Reshaping a minibinder for an ATP-cone domain-containing protein

The target is an ATP-cone domain-containing protein with this sequence: MSEGHPNRPTIDVIKRGKRPSEEFDPTKLHHSIMATCLSIRTPEGQADDIAKSVTLGVMSWCETRPEITTNDIRHRATQLLQKLHTDAAFVYQHHKTIM

The starting design is a helical minibinder of 86 residues: SNFYDRLFSNPNVQKLIKKYKSGKSSFEDLLKEFGPLLDPENQELLEEIREYFDPKDEDDMRSLVYHLAYLIVRSEEKKKAEALSQ

In silico complex, binder last:
């Protein structure tokens, strides 16, 4: 009998509606944050560290929430980015408004 | 293959997350156990990050734990890279 125990990776808890988010890919979020940081001259190593930290924060945040939308993901990413790079958070939020 | 898959497959990360999810450890308890896995550069990075996150806040605590997980993997991969350059 399969019990679905805690050995399961945490990254598969990001869901929306009736199926796993086919559009959410942590690599895509990572690259979006990294591109934002680079656009305002953040050094590449720092940009990569920030992108990983924000992406992991979003993935872990979603573990405790049964339903997550794309807007929820962007909002949490903005909150985390605000703590780590205020100017990048502003730019990131602007791109969300245009999209 | 990608960084996130490697992170969640890492045995030390798995131990850290399991202990965190048991609910019995403060962030300071987790640092005492897992902090020695960090190299000095990553210990300094963690100390910087801690200024921005309040471990009494549930979401911030979760972010801190997963950031510590990231730094563990970063320290291990840095050590492997240094070994291969000989």
């Amino acid at each position: 009998m399969s019990e679905g125990h805690p050995n399961r990776p945490t990254i598969d808890v990001i869901k929306r509606g009736k199926r796993p988010s086919e559009e959410f890919d942590p690599t895509k979020l990572h690259h979006s944050i990294m591109a934002t940081c680079l656009s305002i001259r953040t050094p590449e190593g720092q940009a990569d560290d920030i992108a990983k930290s924000v992406t992991l924060g979003v993935m872990s945040w979603c573990e405790t929430r049964p339903e997550i939308t794309t807007n929820d993901i962007r909002h949490r990413a903005t909150q985390l980015l605000q703590k780590l790079h205020t100017d990048a958070a502003f730019v990131y939020q602007h791109h969300k408004t245009i999209m | 293959s990608n960084f996130y898959d490697r992170l969640f497959s890492n045995p030390n990360v798995q131990k850290l997350i399991k202990k965190y999810k048991s609910g019995k450890s403060s962030f300071e308890d987790l640092l005492k156990e897992f902090g020695p896995l960090l190299d000095p550069e990553n210990q300094e990075l963690l100390e910087e990050i801690r200024e921005y996150f309040d471990p009494k806040d549930e979401d911030d605590m979760r972010s801190l734990v997963y950031h510590l997980a990231y730094l563990i993997v970063r320290s291990e991969e840095k050590k492997k890279a240094e070994a291969l350059s000989q």

The site is mostly helical. It offers nonpolar target side chains such as Pro26, Leu56, Met59 and Leu84, polar ones such as His30, Ser53 and Ser60, the acids Asp49 and Glu63, and the bases Lys52, Arg76 and Lys83. Target loops add Arg65 and the stretch from His5 to Pro9.

All structures and binding changes here are computed by a model, not measured. Each step mutates the running best, at first the starting design, which the model cannot place reliably on the target. Mutations always refer to the binder.

What happens with Asp5Glu + Arg62Leu, which lengthens an acid in helix 1 and removes a charge from helix 5? The modelled interface deteriorates, and the pair is dropped. Neither design has a dependable position on the target, so contacts cannot say why.

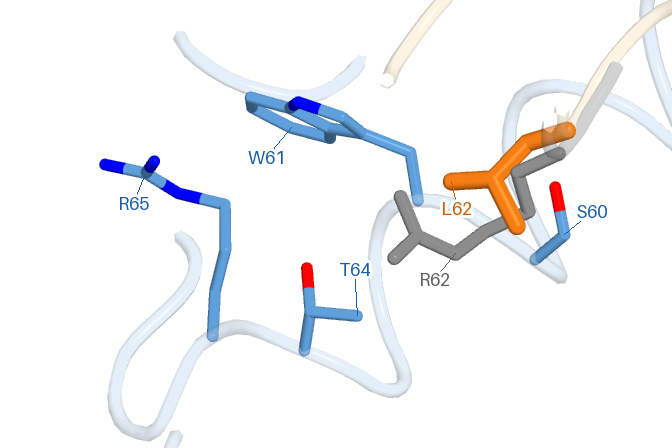
Arg62Leu is shown with the old side chain gray, the new one orange, and target Ser60, Trp61, Thr64 and Arg65 blue. In every panel, a dashed line is a polar contact in that particular model; the description keeps to bonds found in a majority of the models.

How about Phe53Ile + Arg62Tyr, taking a ring out of a loop and putting one into helix 5? Predicted binding is about the same. The placement remains uncertain, and the starting design stays the running best.

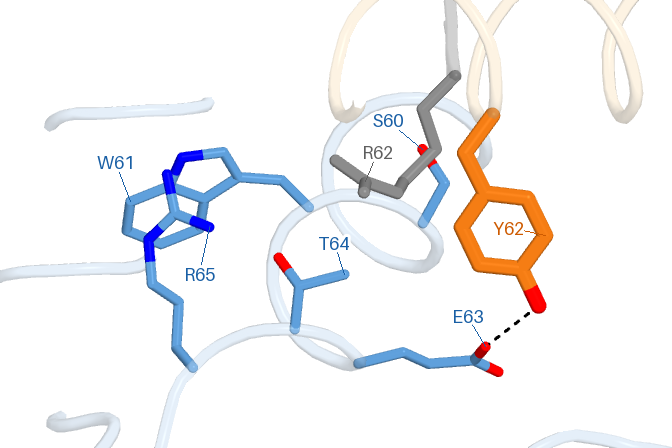
Arg62Tyr appears with target Ser60, Trp61, Glu63 and Arg65.

What does Phe8Met + Arg74Lys do, keeping a nonpolar residue in helix 1 and a positive one in helix 5? This variant is expected to be a weaker binder and is set aside. Both swaps are conservative, and there are no trustworthy contacts to explain the decline.

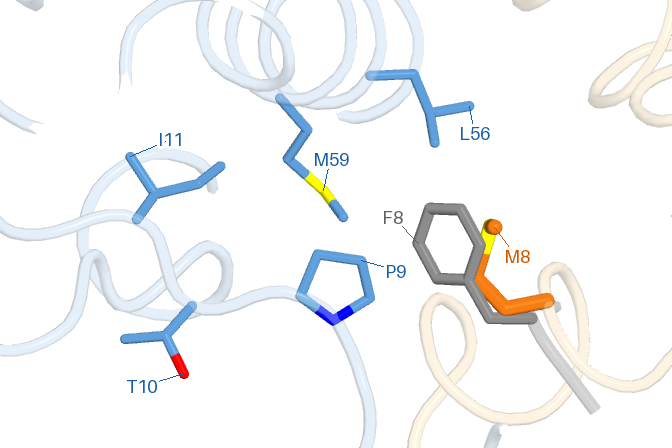
Phe8Met is drawn with target Pro9, Leu56 and Met59.

What if two aromatic residues, in helices 1 and 5, shrink through Phe8Val + Tyr70Ala? The calculation is largely indifferent, and neither mutation is kept. With the binder still unsettled, this says little about what either ring could do in a formed interface.

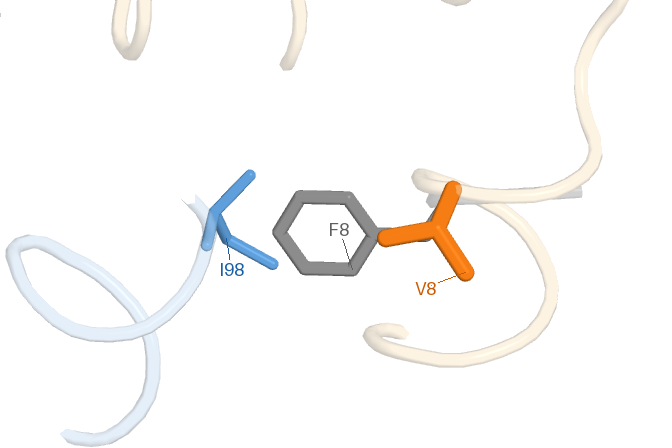
Phe8Val is shown with target Ile98, the old binder overlaid on the variant's pose.

What comes of Lys21Arg + Phe53Leu, exchanging bases in helix 2 and making the loop residue aliphatic? The modelled interface improves greatly, and this becomes the running best. The binder now has a well-defined position. Its Arg21 lies against target Asn7, hydrogen bonds to that residue's backbone and forms a salt bridge with target Glu63, while its Leu53 makes no consistent contact. Arginine's broad guanidinium group may suit holding two partners at once, though the step does not separate the two mutations.

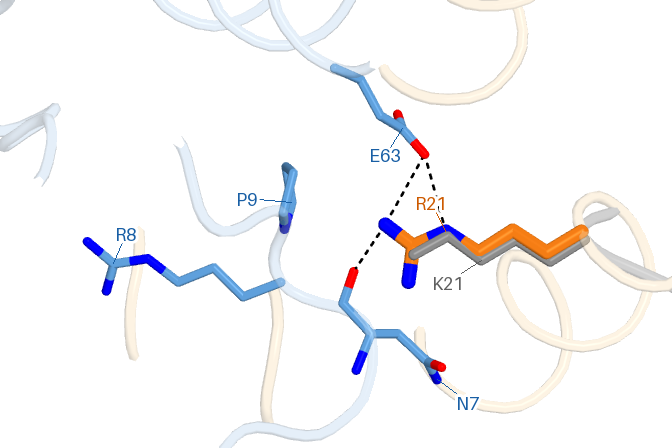
Lys21Arg is shown with target Asn7, Arg8, Pro9 and Glu63, the old binder overlaid on the variant's pose.

Binder Phe8 now rests on target Arg8, Pro9 and Met59, and binder Lys18, in helix 2, grazes target Asn7. How does Phe8Asp + Lys18Arg fare? It is predicted to diminish binding sharply and is discarded. The model can no longer place the binder. A plausible cause is that aspartate puts a small, charged group where a ring covered a largely nonpolar patch.

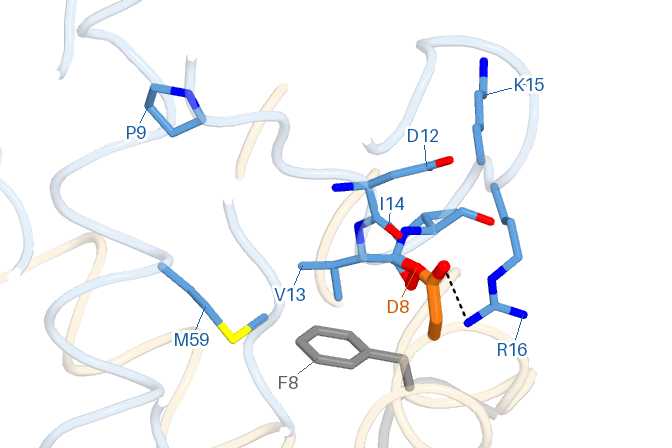
Phe8Asp appears with target residues including Pro9, Asp12, Arg16 and Met59.

In helix 1, binder Tyr4 nestles against target Pro26, His30, Thr55 and Leu56, hydrogen bonding to the histidine. Binder Tyr70 lies on target Lys52 and Leu56 and hydrogen bonds to target Asp49. What follows from Tyr4Phe + Tyr70Asp? The calculation disfavors it, so the running best stands. Binder Phe4 still packs but lacks the bonding hydroxyl, Asp70 hardly reaches the target, and Leu7 leaves target Leu56. These losses probably outweigh new backbone hydrogen bonds from binder Asp59 and Ser63 to target Ser60.

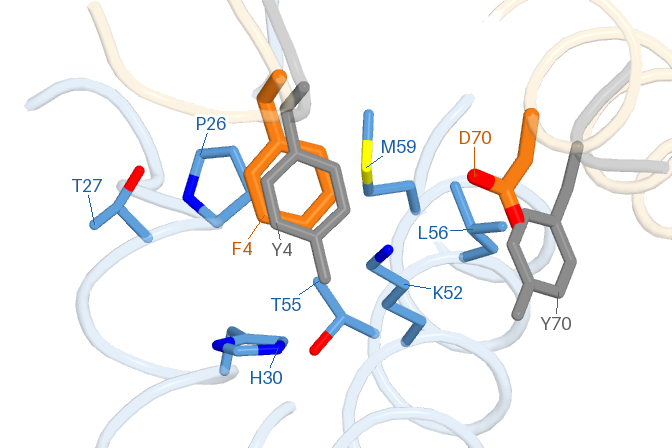
Tyr4Phe + Tyr70Asp is drawn with target Pro26, His30, Lys52 and Leu56.

Binder Ile49, in helix 4, has no regular partner, while Tyr70 retains the contacts just described. What about Ile49Arg + Tyr70Gln? The pair is predicted to boost binding and is carried forward. Binder Arg49 hydrogen bonds to target Ser53, which loses its bond to binder His67. Binder Gln70 still leans on target Lys52 and Leu56, and binder Phe8 and Tyr66 now meet that leucine too. Arginine's reach and fuller burial of the leucine may both contribute.

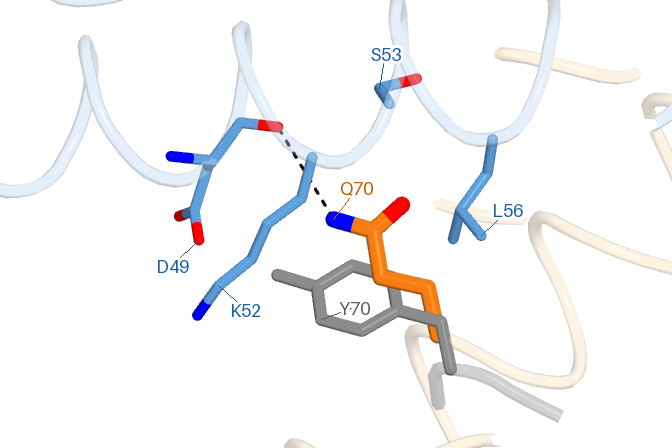
Tyr70Gln is shown with target Asp49, Lys52, Ser53 and Leu56.

With binder Tyr4 bonded to target His30, and binder Arg21 linking target Asn7 and Glu63, what does Tyr4Phe + Arg21Lys do? The modelled interface deteriorates, and both mutations are left behind. Phenylalanine preserves the packing and lysine the salt bridge, but the hydrogen bonds to target His30 and Asn7 vanish. Elsewhere in the binder, Ile17 and Arg62 lose contacts while Arg49 and Gln70 gain some. Similar shape and charge seem not to make up for the missing bonds.

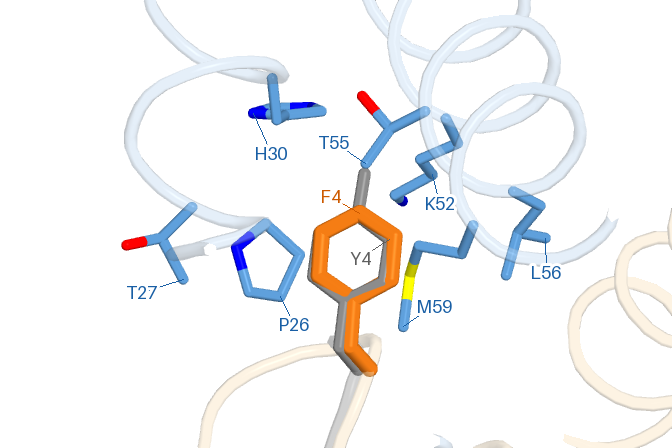
Tyr4Phe appears with target Pro26, Thr27, His30, Thr55 and Leu56.

Binder Gln70 sits on target Lys52 and Leu56, and binder Arg74 forms a salt bridge with target Asp49. How are two rings, Gln70Phe + Arg74Tyr, received? They are predicted to be very harmful and are not kept. The phenylalanine has the same neighbours, the tyrosine trades the salt bridge for hydrogen bonds to target Asp49 and Lys52, and binder Tyr66 slips off target Leu56. Two bulky rings a turn apart may fit poorly, but the contacts hardly explain so large a drop.

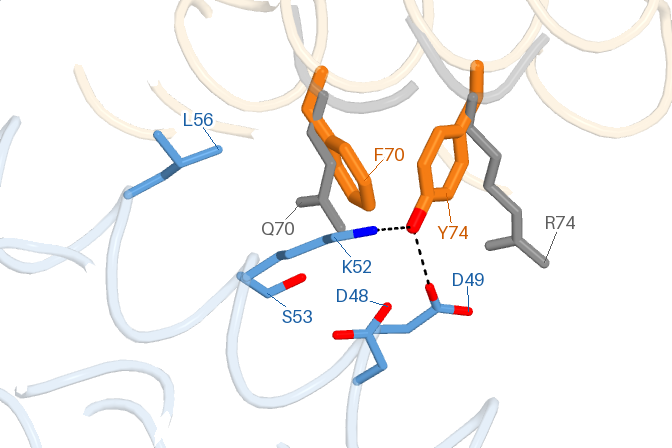
Gln70Phe + Arg74Tyr is drawn with target Asp49, Lys52, Ser53 and Leu56.

Binder Asn12, in helix 2, and Tyr52, in helix 4, have no lasting contact with the target. What is the effect of Asn12Lys + Tyr52Gln? Computed binding stays roughly level, and the running best is unchanged. Neither replacement engages the target, which probably accounts for this.

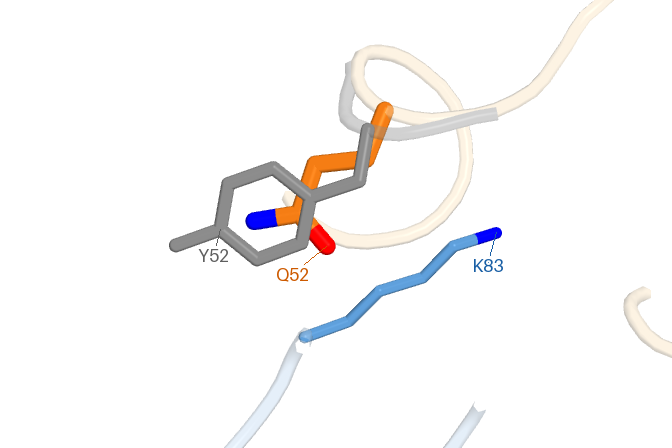
Tyr52Gln is shown with target Lys83.

Binder Asp5 hydrogen bonds to target His5 and pairs with target Arg8, while binder Arg74 pairs with target Asp49. Where does Asp5Glu + Arg74His lead? It is predicted to be about harmless, though it is not adopted. Both salt bridges disappear: the glutamate finds no stable partner, and the histidine hydrogen bonds to target Lys52. Perhaps these bridges add little, as often happens when water competes for the charges.

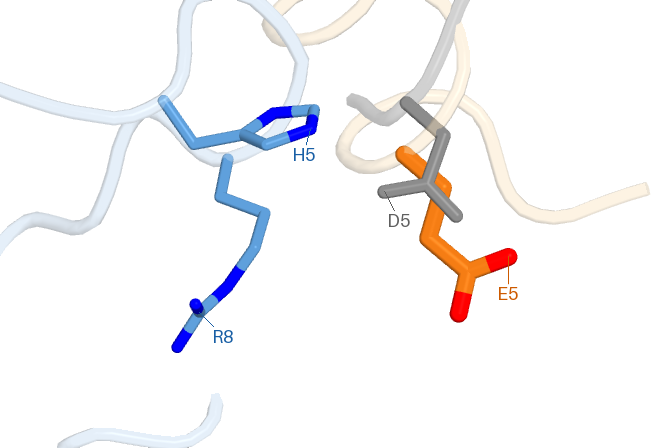
Asp5Glu appears with target His5 and Arg8.

By now binder Phe8 is surrounded by target His5, Asn7, Arg8, Pro9, Leu56 and Met59, whereas binder His67, in helix 5, only brushes target Ser53. What should we expect of Phe8Trp + His67Arg? The calculation strongly disfavors the pair, and it is dropped. The placement becomes unreliable. Both replacements are larger, so crowding at either position is a reasonable guess.

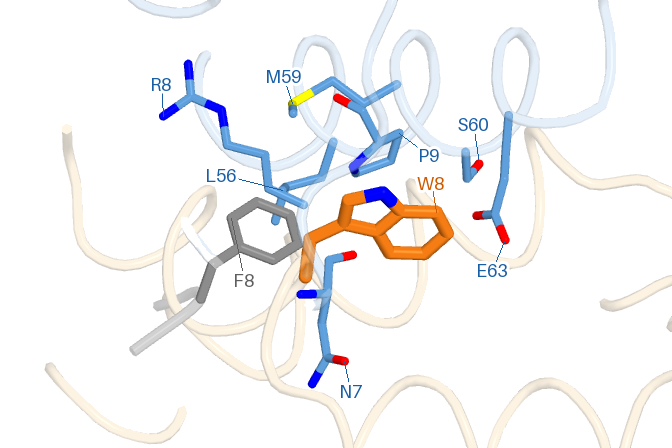
Phe8Trp is shown with target Asn7, Pro9, Leu56 and Met59, the variant overlaid on the earlier design's pose.

With binder Tyr52 still unengaged and His67 just reaching target Ser53, how does Tyr52Gln + His67Ile turn out? It is expected to be a stronger binder and becomes the running best. Binder Ile67 packs against target Ser53, and binder Gln52 touches target Leu84 and hydrogen bonds to its backbone. Binder Arg49 leaves the serine for that leucine and a salt bridge with target Asp49. Binder Leu53 meets target Lys83, although binder Arg62 loses contacts. Since Tyr52Gln changes little alongside Asn12Lys, the isoleucine may enable this rearrangement, but it is never tested alone.

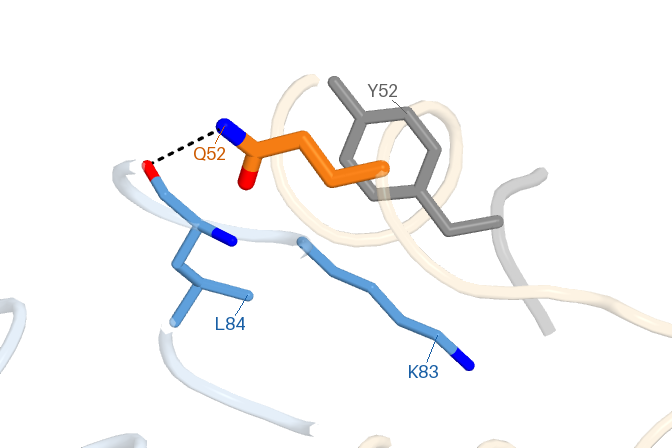
Tyr52Gln is drawn with target Lys83 and Leu84.

In helix 1, binder Phe3 leans on target Lys52, and binder Tyr4 keeps its packing and its bond to target His30. What results from Phe3Met + Tyr4Phe? The modelled interface deteriorates badly, and the pair is rejected. No dependable placement survives. Every step containing Tyr4Phe is disfavored, which suggests that the hydroxyl matters, although a second mutation is always present.

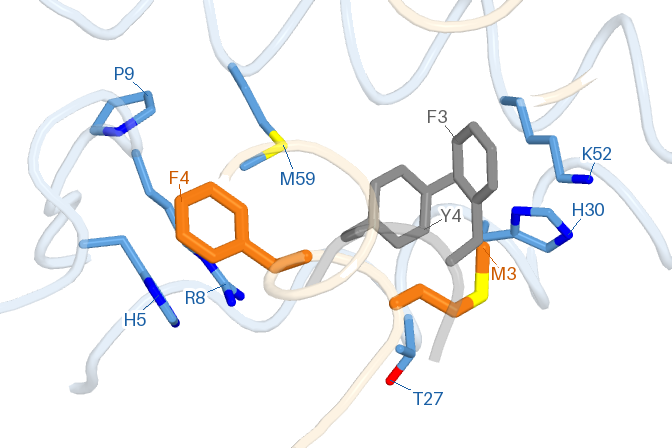
Phe3Met + Tyr4Phe is shown with target Thr27, His30, Lys52 and Met59, the variant overlaid on the earlier design's pose.

In helix 5, binder Asp59 touches and hydrogen bonds to target Trp61, forms a salt bridge with target Arg65, and bonds through its backbone to target Arg76. Binder Ile67 rests on target Ser53. What does Asp59Thr + Ile67Ala bring? It is predicted to diminish binding greatly, so the running best remains. The threonine merely skims target Arg76, the alanine has no firm contact, and binder Arg49 and Gln52 lose interactions gained when Ile67 arrived. Lost charge pairing and lost bulk could both be responsible.

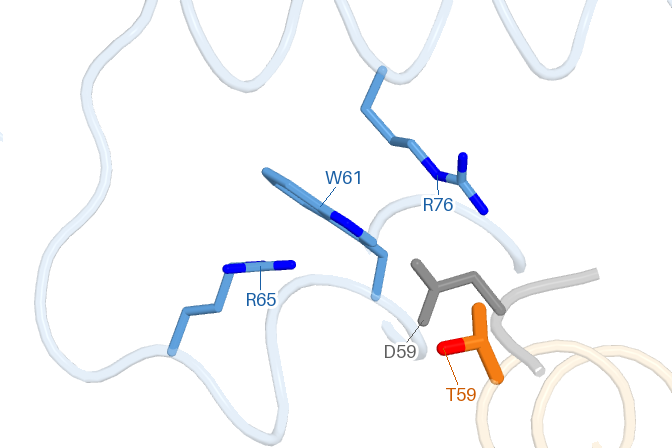
Asp59Thr appears with target Trp61, Arg65 and Arg76.

Also in helix 5, binder Asp60 forms salt bridges with target Arg76 and Lys83, while binder Tyr66 covers target Ser60 and hydrogen bonds to target Glu63. What happens with Asp60Tyr + Tyr66Gly? The variant is expected to be a far weaker binder and is not retained. Its position on the target is uncertain. Removing an acid from between two bases is probably costly, and glycine both gives up the ring and may loosen the helix.

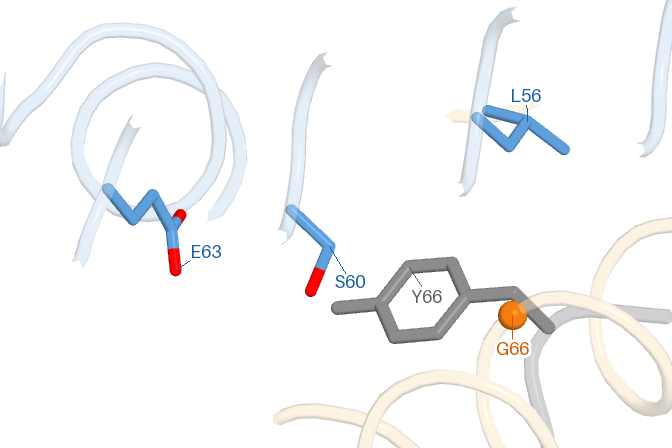
Tyr66Gly is drawn with target Leu56, Ser60 and Glu63.

The best design overall carries Lys21Arg + Ile49Arg + Tyr52Gln + Phe53Leu + His67Ile + Tyr70Gln. Its interface is modelled with confidence, and it is predicted to bind far better than the start. Its sequence is: SNFYDRLFSNPNVQKLIKKYRSGKSSFEDLLKEFGPLLDPENQELLEERREQLDPKDEDDMRSLVYILAQLIVRSEEKKKAEALSQ

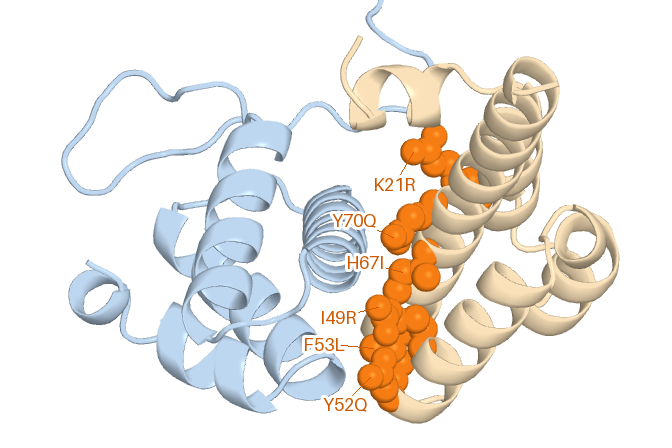
The whole final complex is shown with the target pale blue, the binder pale orange, and side chains that differ from the start as orange spheres.

So what does this target want from a binder? Because the mutations come in pairs, the preferences at single positions are inferences. In helix 1, the predictions favor aromatic packing around target Pro9, Pro26, Leu56 and Met59, with phenylalanine at binder position 8 and a tyrosine at 4 that can bond to target His30. In helix 2 they favor arginine at 21, joining target Asn7 and Glu63.

Along helix 5, they favor acids at binder positions 59 and 60 facing target Arg65, Arg76 and Lys83, tyrosine at 66, and isoleucine at 67. Glutamine suits position 70, where it finally hydrogen bonds to target Asp49 and Ser53 while lying against target Leu56. From helix 4, long polar side chains, arginine at 49 and glutamine at 52, together reach target Asp49 and Leu84.

Binder positions 5, 12 and 74 appear to tolerate some change. The predictions discourage combinations that put a charge or a larger ring at 8, remove the hydroxyl at 4, place rings at both 70 and 74, or strip helix 5 of the acids and packing side chains it presents to the target.